The binder covers a largely helical patch on an acetyltransferase from Actinomycetes. Leucine, valine, alanine and threonine side chains form the middle of this surface, with charged residues around its rim. The structures and all effects on binding described here are computational predictions, not measurements.

Target sequence: MDIRLATKADQERLYEICVLTGDSGKDATGIFEQPDLLGDIWVGPYLHLSPEHCFVVQNQTGQALGYCIATLDTTSFETVAGATWWPEKQLSYTKPDEAQKENWSRDERLTHLIHNPLQSPSEFLEDFPSHAHINLVAEMQGKGWGKKLMTTMEDSLRSAGSVGVHLILSSKNLDALAFYQAIGYHVIFERDGQIGVAKKL

Starting binder, a 79-residue minibinder: MKRLFKNPLAYDRYLDAIEKRRPGLEDEVRRVRNTAEQGFRRYEKKRRAGDDVDDEELDRLERELLRNLRALIRAIWDR

The predicted pose of the binder on its target:
């Protein structure tokens, strides 16, 4: 097991890991009918726009078993993704009918996010301009690899001049919250079913 | 109409990050930066004058910016 930069060859596998952890940290296999939907929201933009801050933990055959993907400056990332990534994906995914929101499928709730991309709350971006996502397959959890991935990502961001990093997680994912707090992250907000955690770098 | 030129600092910060970490992309970065600067200058001139944002030169600059951004992103992805 070792940690390396993600490459374009990892994209399919990282999309798979995103699904394996995509139900508030639990396996989302079979929940979504469109196989690339989760990855197109939470993996692809980072690999394509910010690959220098994207890392994988791999086995001896080079297969990724977890990732930590990040971007240096959230405002610039959201601007560039809004100009390039999101418009392209909006052509691939049908906008759900807003009048039927109470009846949206799980897929439709996510395609709504394709058409209304999430943004980090701006009041935290001066102190915590970077942001990241981390996921490991179940068999890799609880073995210290999550901490090693986060440290690698933090060192990369710090070396690039970042003063802080945040992550946003589902308020239902209490295991992830405990993990972040154990490695020095603190809660910066709790709203709309989401928790933001952050660390100065 | 939402214009791509309303936040020029975001493009500069993104391009600065690429330049620090990615040698060999200087031409791609320069093209994005130059187009963004041209677009921002024209957008600000129109906005300060109270003019309609429906402007053929802004449309052209926006298409050029997108072309240059996509070329930069492709170059990053291929290396």

The binder presents its first and third helices. On the first, Tyr14 lies against target Val80, and Arg13 pairs with target Asp73. On the third, Leu69 and Ile73 cover target Thr84, while Trp77 sits near target Lys8. Each design modifies the reference, the best binder so far, beginning with this one.

## Design 1: Positions 14, 21 and 70

With Y14F+R21D+R70Y, the modelled interface deteriorates sharply. Binder Phe14 still touches target Val80 but lacks the hydroxyl for tyrosine's hydrogen bond to the backbone of target Leu49. Asp21 puts a negative charge against target Glu52. Either could be costly, and a new hydrogen bond from Tyr70 to the target's Thr84 backbone does not compensate.

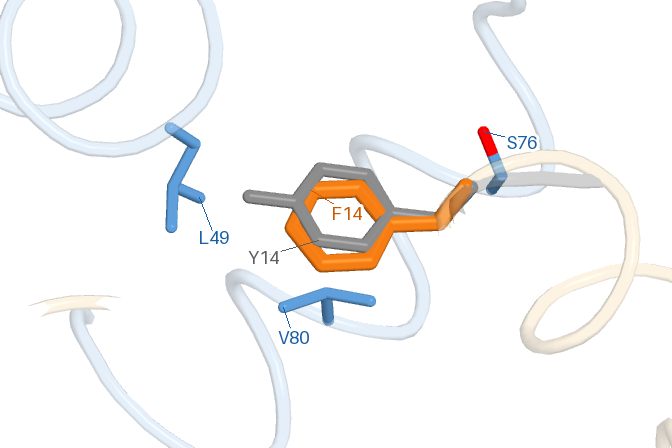
Y14F beside target Leu49, Ser76 and Val80, with the old side chain gray, the new one orange and target residues blue. Each close-up shows one of several predicted models, with close polar atoms joined by dashes; only those that persist from model to model count as bonds in the text.

## Design 2: Positions 21 and 76

R21H+I76L improves the modelled interface and becomes the reference. Binder position 21 moves from target Glu52 to Ala160, while Leu76 keeps isoleucine's contact with target Pro51. The binder's Tyr14 backbone gains a hydrogen bond to target Ser76, and Leu69 reaches target Val80, though some other contacts loosen. The helices may sit better, but neither change can be credited alone.

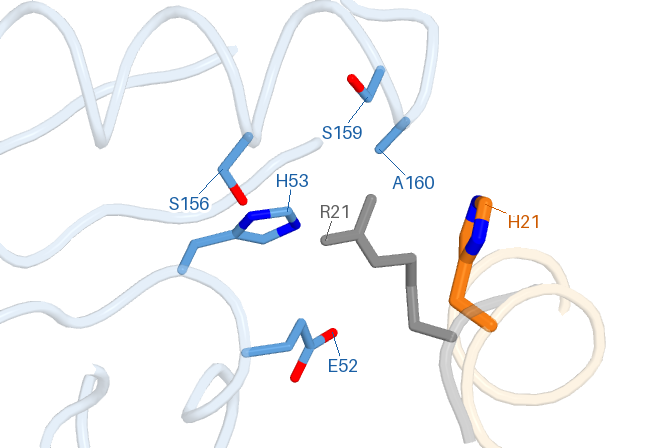
R21H with target Glu52, His53 and Ala160.

## Design 3: Position 66

The modelled interface deteriorates with L66E. Binder Leu66 rests on target Ala83, which the glutamate only grazes. Alanine's methyl group offers a carboxylate nothing to pair with, so a nonpolar partner probably suits it better.

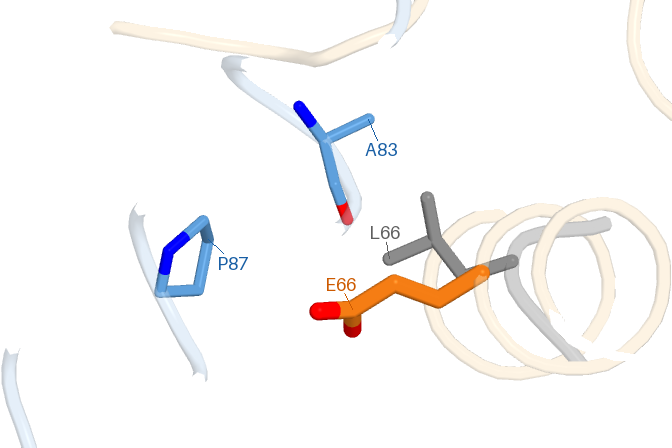
L66E near target Ala83 and Pro87.

## Design 4: Positions 11 and 73

Y11S+I73S makes the modelled interface deteriorate severely, and the binder can no longer be placed reliably. In the reference, Ile73 lies against target His48, Leu49 and Thr84, while Tyr11 only brushes the target. Small, polar serines probably leave too little hydrophobic surface, although their separate effects are unknown.

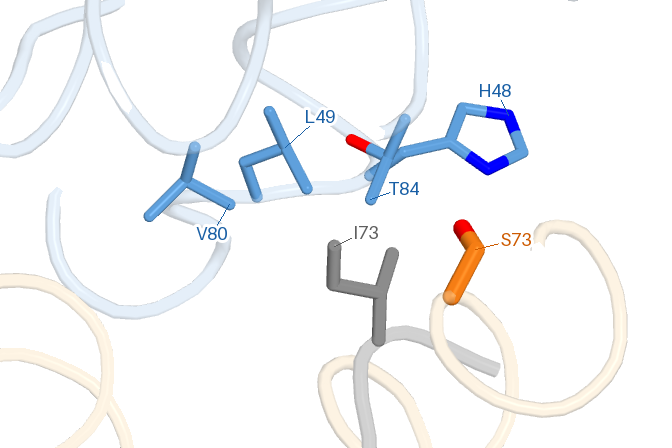
I73S with target His48, Leu49, Val80 and Thr84.

## Design 5: Position 12

Under D12R, the modelled interface deteriorates. Neither residue touches the target consistently, so direct contacts do not explain the result. The neighbouring binder Arg13 loses its packing against target Asp73, which hints at an indirect effect of reversing the charge.

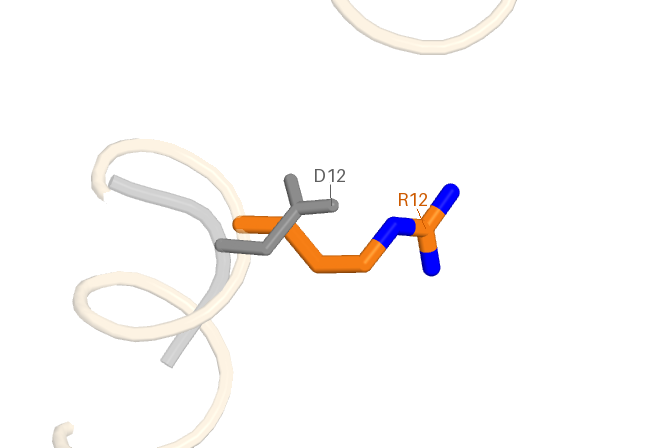
D12R, with no target residue close enough to be drawn.

## Design 6: Position 69

L69I causes a large deterioration of the modelled interface. Binder Leu69 spans target Val80 and Thr84, whereas isoleucine reaches only Thr84. The two side chains have the same atoms, but isoleucine branches nearer the backbone. Shape, beyond hydrophobicity, therefore seems to matter here.

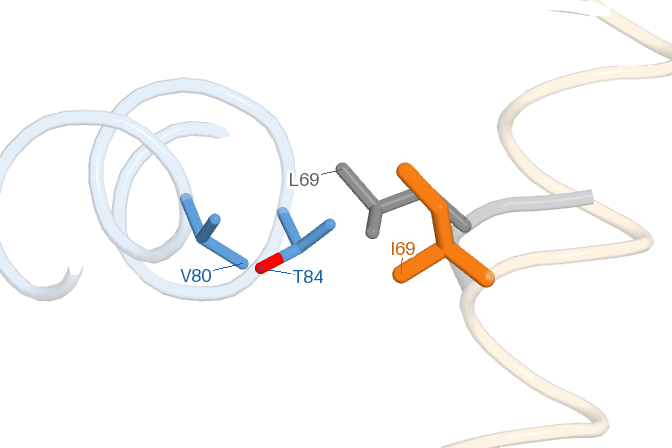
L69I against target Val80 and Thr84.

## Design 7: Position 73

With I73R, the modelled interface deteriorates markedly. The arginine still touches target His48 and Leu49 and forms a salt bridge with Glu88, but it gives up Thr84. Binder Leu69 also loses target Val80. An ion pair at the rim apparently cannot replace a compact nonpolar side chain in the middle.

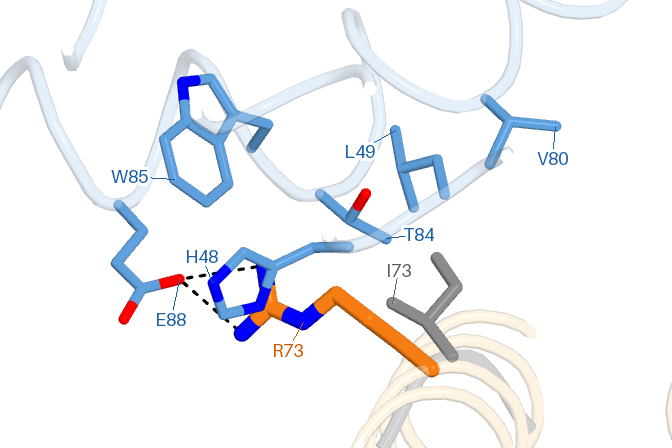
I73R with target His48, Leu49, Thr84 and Glu88.

## Design 8: Position 22

The modelled interface improves with R22Y, which is carried forward. In the loop after the binder's first helix, Arg22 forms a salt bridge with target Glu52. Tyrosine instead lies against that glutamate and hydrogen-bonds to both its side chain and its backbone. A rigid ring with a hydroxyl probably holds this target loop more precisely than a flexible, charged chain does.

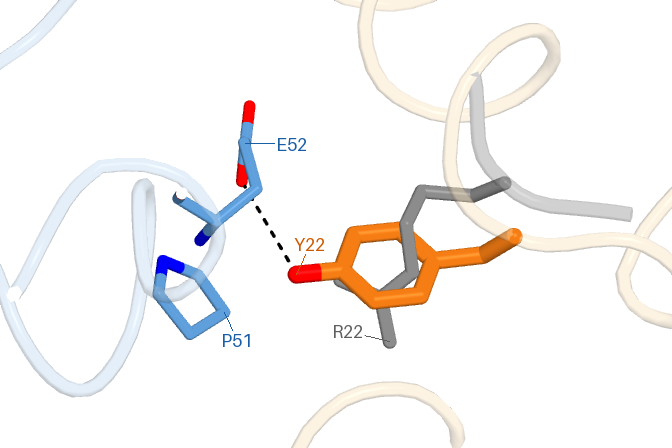
R22Y beside target Pro51 and Glu52.

## Design 9: Positions 7, 35 and 73

N7D+T35A+I73V improves the modelled interface, and all three changes enter the reference. Binder position 7 loses a faint touch on target Thr75 and Thr79, and position 35 has no lasting contact either way. Val73 keeps target Leu49 but releases Thr84, while binder Leu76 gains Leu49 and Trp77 gains target Gln11. The smaller valine may let the helix settle closer, though its contribution is not isolated.

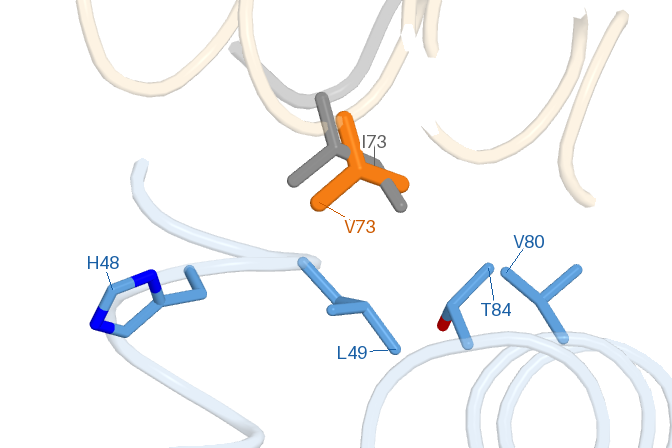
I73V with target His48, Leu49, Val80 and Thr84.

## Design 10: Positions 14 and 70

Y14H+R70S brings a steep deterioration of the modelled interface. Binder His14 preserves tyrosine's contacts, including the hydrogen bond to the target's Leu49 backbone, so that bond alone is not enough. Ser70 loses arginine's hydrogen bond to the backbone of target Ala83 and scarcely reaches Thr84. The salt bridge from binder Asp78 to target Lys8 also disappears. Either the smaller, more polar ring or the shortened position 70 could be responsible.

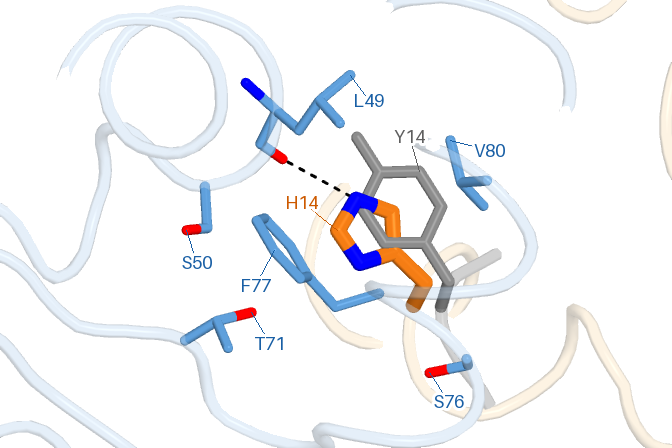
Y14H with target Leu49, Ser76, Phe77 and Val80.

## Design 11: Positions 18 and 76

The modelled interface deteriorates greatly under I18F+L76Y. Binder Leu76 fits against target Leu49 and Pro51, and Ile18 lightly touches the target nearby, but neither aromatic replacement keeps a stable contact. The binder shifts, and its Tyr14 loses the hydrogen bond to target Leu49. The rings may be too bulky for this space.

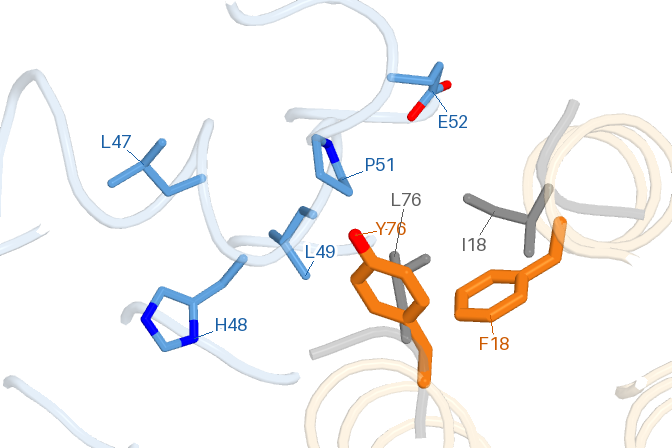
L76Y and I18F near target Leu49, Pro51 and Glu52.

## Design 12: Position 77

With W77F, the modelled interface deteriorates. Phenylalanine stays against target Lys8, Leu47 and His48, but loses Gln11 and the hydrogen bond from the binder's backbone to Lys8. The larger indole probably fills this site better and steadies the end of the helix.

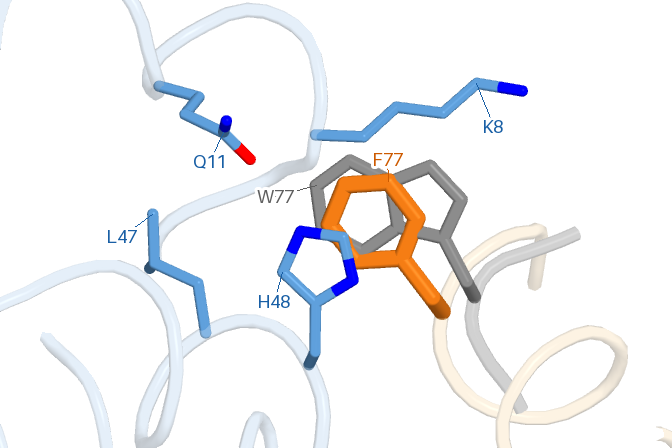
W77F with target Lys8, Gln11, Leu47 and His48.

## Design 13: Positions 22 and 79

Y22K+R79Y makes the modelled interface deteriorate sharply. Despite its complementary charge, binder Lys22 keeps none of tyrosine's contacts with target Glu52. The binder moves, and its Leu76 leaves target Leu49 and Pro51. Position 79 has no regular contact before or after, so losing Tyr22 is the likelier cause.

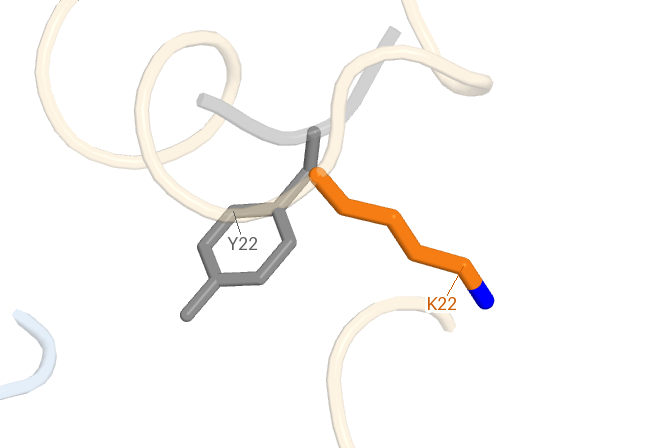
Y22K, with the old binder laid onto the new pose and no target residue near enough to draw.

## Design 14: Positions 13, 22 and 76

Under R13H+Y22F+L76Y, the modelled interface deteriorates heavily. Binder His13 loses the salt bridge to target Asp73 and touches Thr79 instead. Phe22, lacking a hydroxyl, leaves target Glu52 for Leu49 and Val80, while Tyr76 abandons Leu49 and Pro51 to hydrogen-bond with Glu52. The whole binder is displaced, plausibly because several anchors are disturbed together.

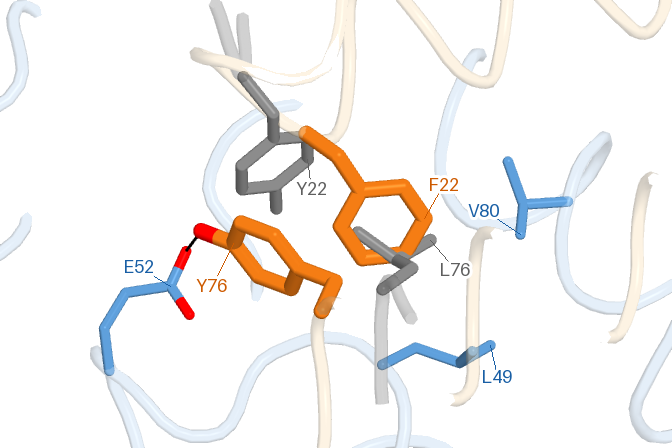
Y22F and L76Y with target Leu49, Glu52 and Val80, the old binder laid onto the new pose.

## Design 15: Positions 56, 65 and 79

E56P+L65F+R79Q leaves the modelled interface essentially unchanged, and the reference stays. None of these binder positions holds a lasting contact with the target, before or after. Small gains and losses elsewhere seem to balance.

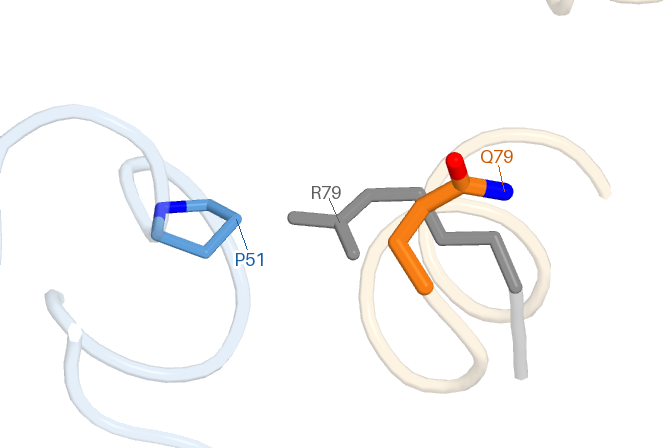
R79Q near target Pro51.

## Design 16: Positions 13, 66 and 70

The modelled interface deteriorates with R13I+L66F+R70H. Binder Ile13 touches target Asp73 but cannot form arginine's salt bridge. Phe66 retains the contact with target Ala83, and His70 exchanges a hydrogen bond to the Ala83 backbone for one to target Glu88. Losing the arginines' polar interactions is a plausible cost, though the changes cannot be separated.

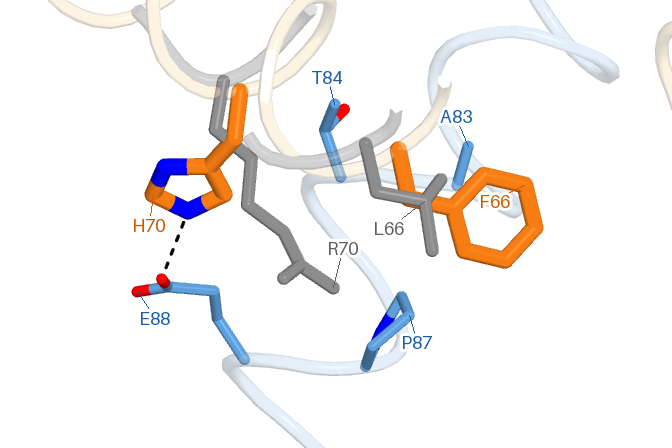
R70H and L66F with target Ala83, Thr84, Pro87 and Glu88.

## Design 17: Positions 14, 69 and 78

With Y14V+L69R+D78N, the modelled interface deteriorates drastically, and no dependable arrangement of the complex emerges. Valine removes the binder's ring and hydroxyl beside target Leu49. Arginine puts a charge where leucine covers target Val80 and Thr84, and asparagine removes the charge that pairs with target Lys8. Any of these could contribute.

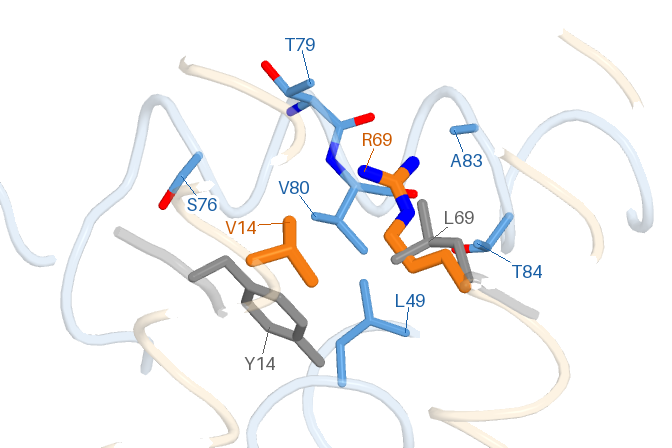
Y14V and L69R laid onto the earlier design's pose, with target Leu49, Ser76, Val80 and Thr84.

## Design 18: Positions 11 and 73

Y11R+V73S causes a severe deterioration of the modelled interface, leaving the binder's position uncertain. In the reference, Tyr11 rests on target Thr79 and Val73 on target Leu49, and both replacements are more polar. As in design 4, serine at 73 comes with a change at 11, so the blame cannot be divided.

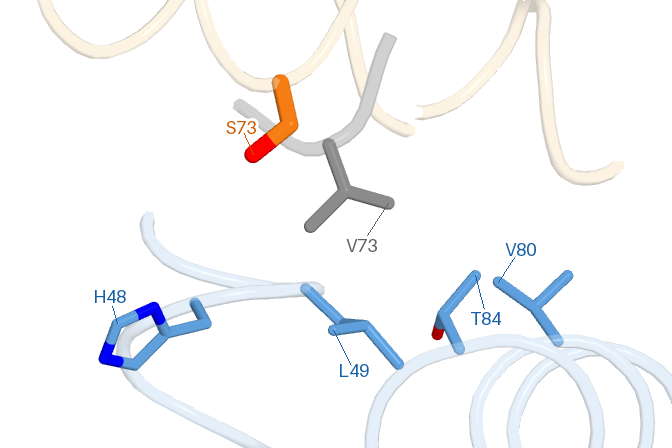
V73S laid onto the earlier design's pose, with target His48, Leu49, Val80 and Thr84.

## What the target wants from a binder

The best binder is design 9, which carries N7D+R21H+R22Y+T35A+I73V+I76L. Its modelled interface is greatly improved over the start and is predicted with confidence.

Final sequence: MKRLFKDPLAYDRYLDAIEKHYPGLEDEVRRVRNAAEQGFRRYEKKRRAGDDVDDEELDRLERELLRNLRALVRALWDR

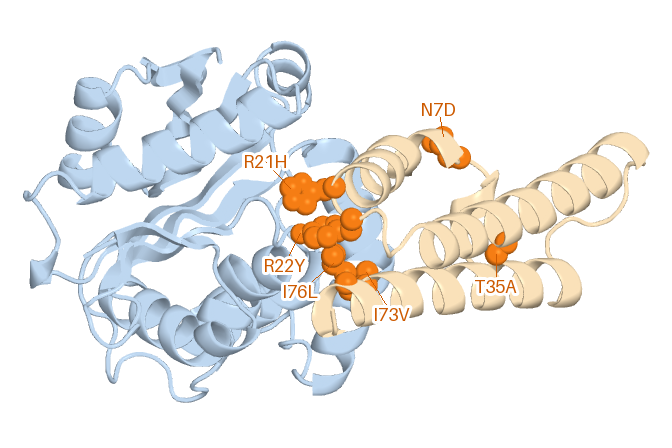
The final complex, with the target pale blue, the binder pale orange and side chains that differ from the start as orange spheres.

The predictions favor closely fitted aliphatic side chains along the binder's third helix: leucine at 66 on target Ala83, leucine at 69 across Val80 and Thr84, valine or isoleucine at 73 on Leu49, and leucine at 76 between Leu49 and Pro51.

Around them, the predictions favor aromatic residues that also make hydrogen bonds. Single changes support binder Tyr22 at target Glu52 and binder Trp77 beside target Lys8 and Gln11. Support for binder Tyr14, bonded to the target's Leu49 backbone, comes only from combined changes. The same holds for binder Tyr11 on target Thr79, and for the polar links from binder Arg13, Arg70 and Asp78 to target Asp73, Ala83 and Lys8, respectively.

The changes to avoid, by these predictions, are charge at binder positions 66 and 73, isoleucine at 69, arginine at 12 and a smaller ring at 77. Serine at 73, tyrosine at 76 and loss of the hydroxyl at 22 are also suspect. On this surface, fit appears to count for more than an added salt bridge.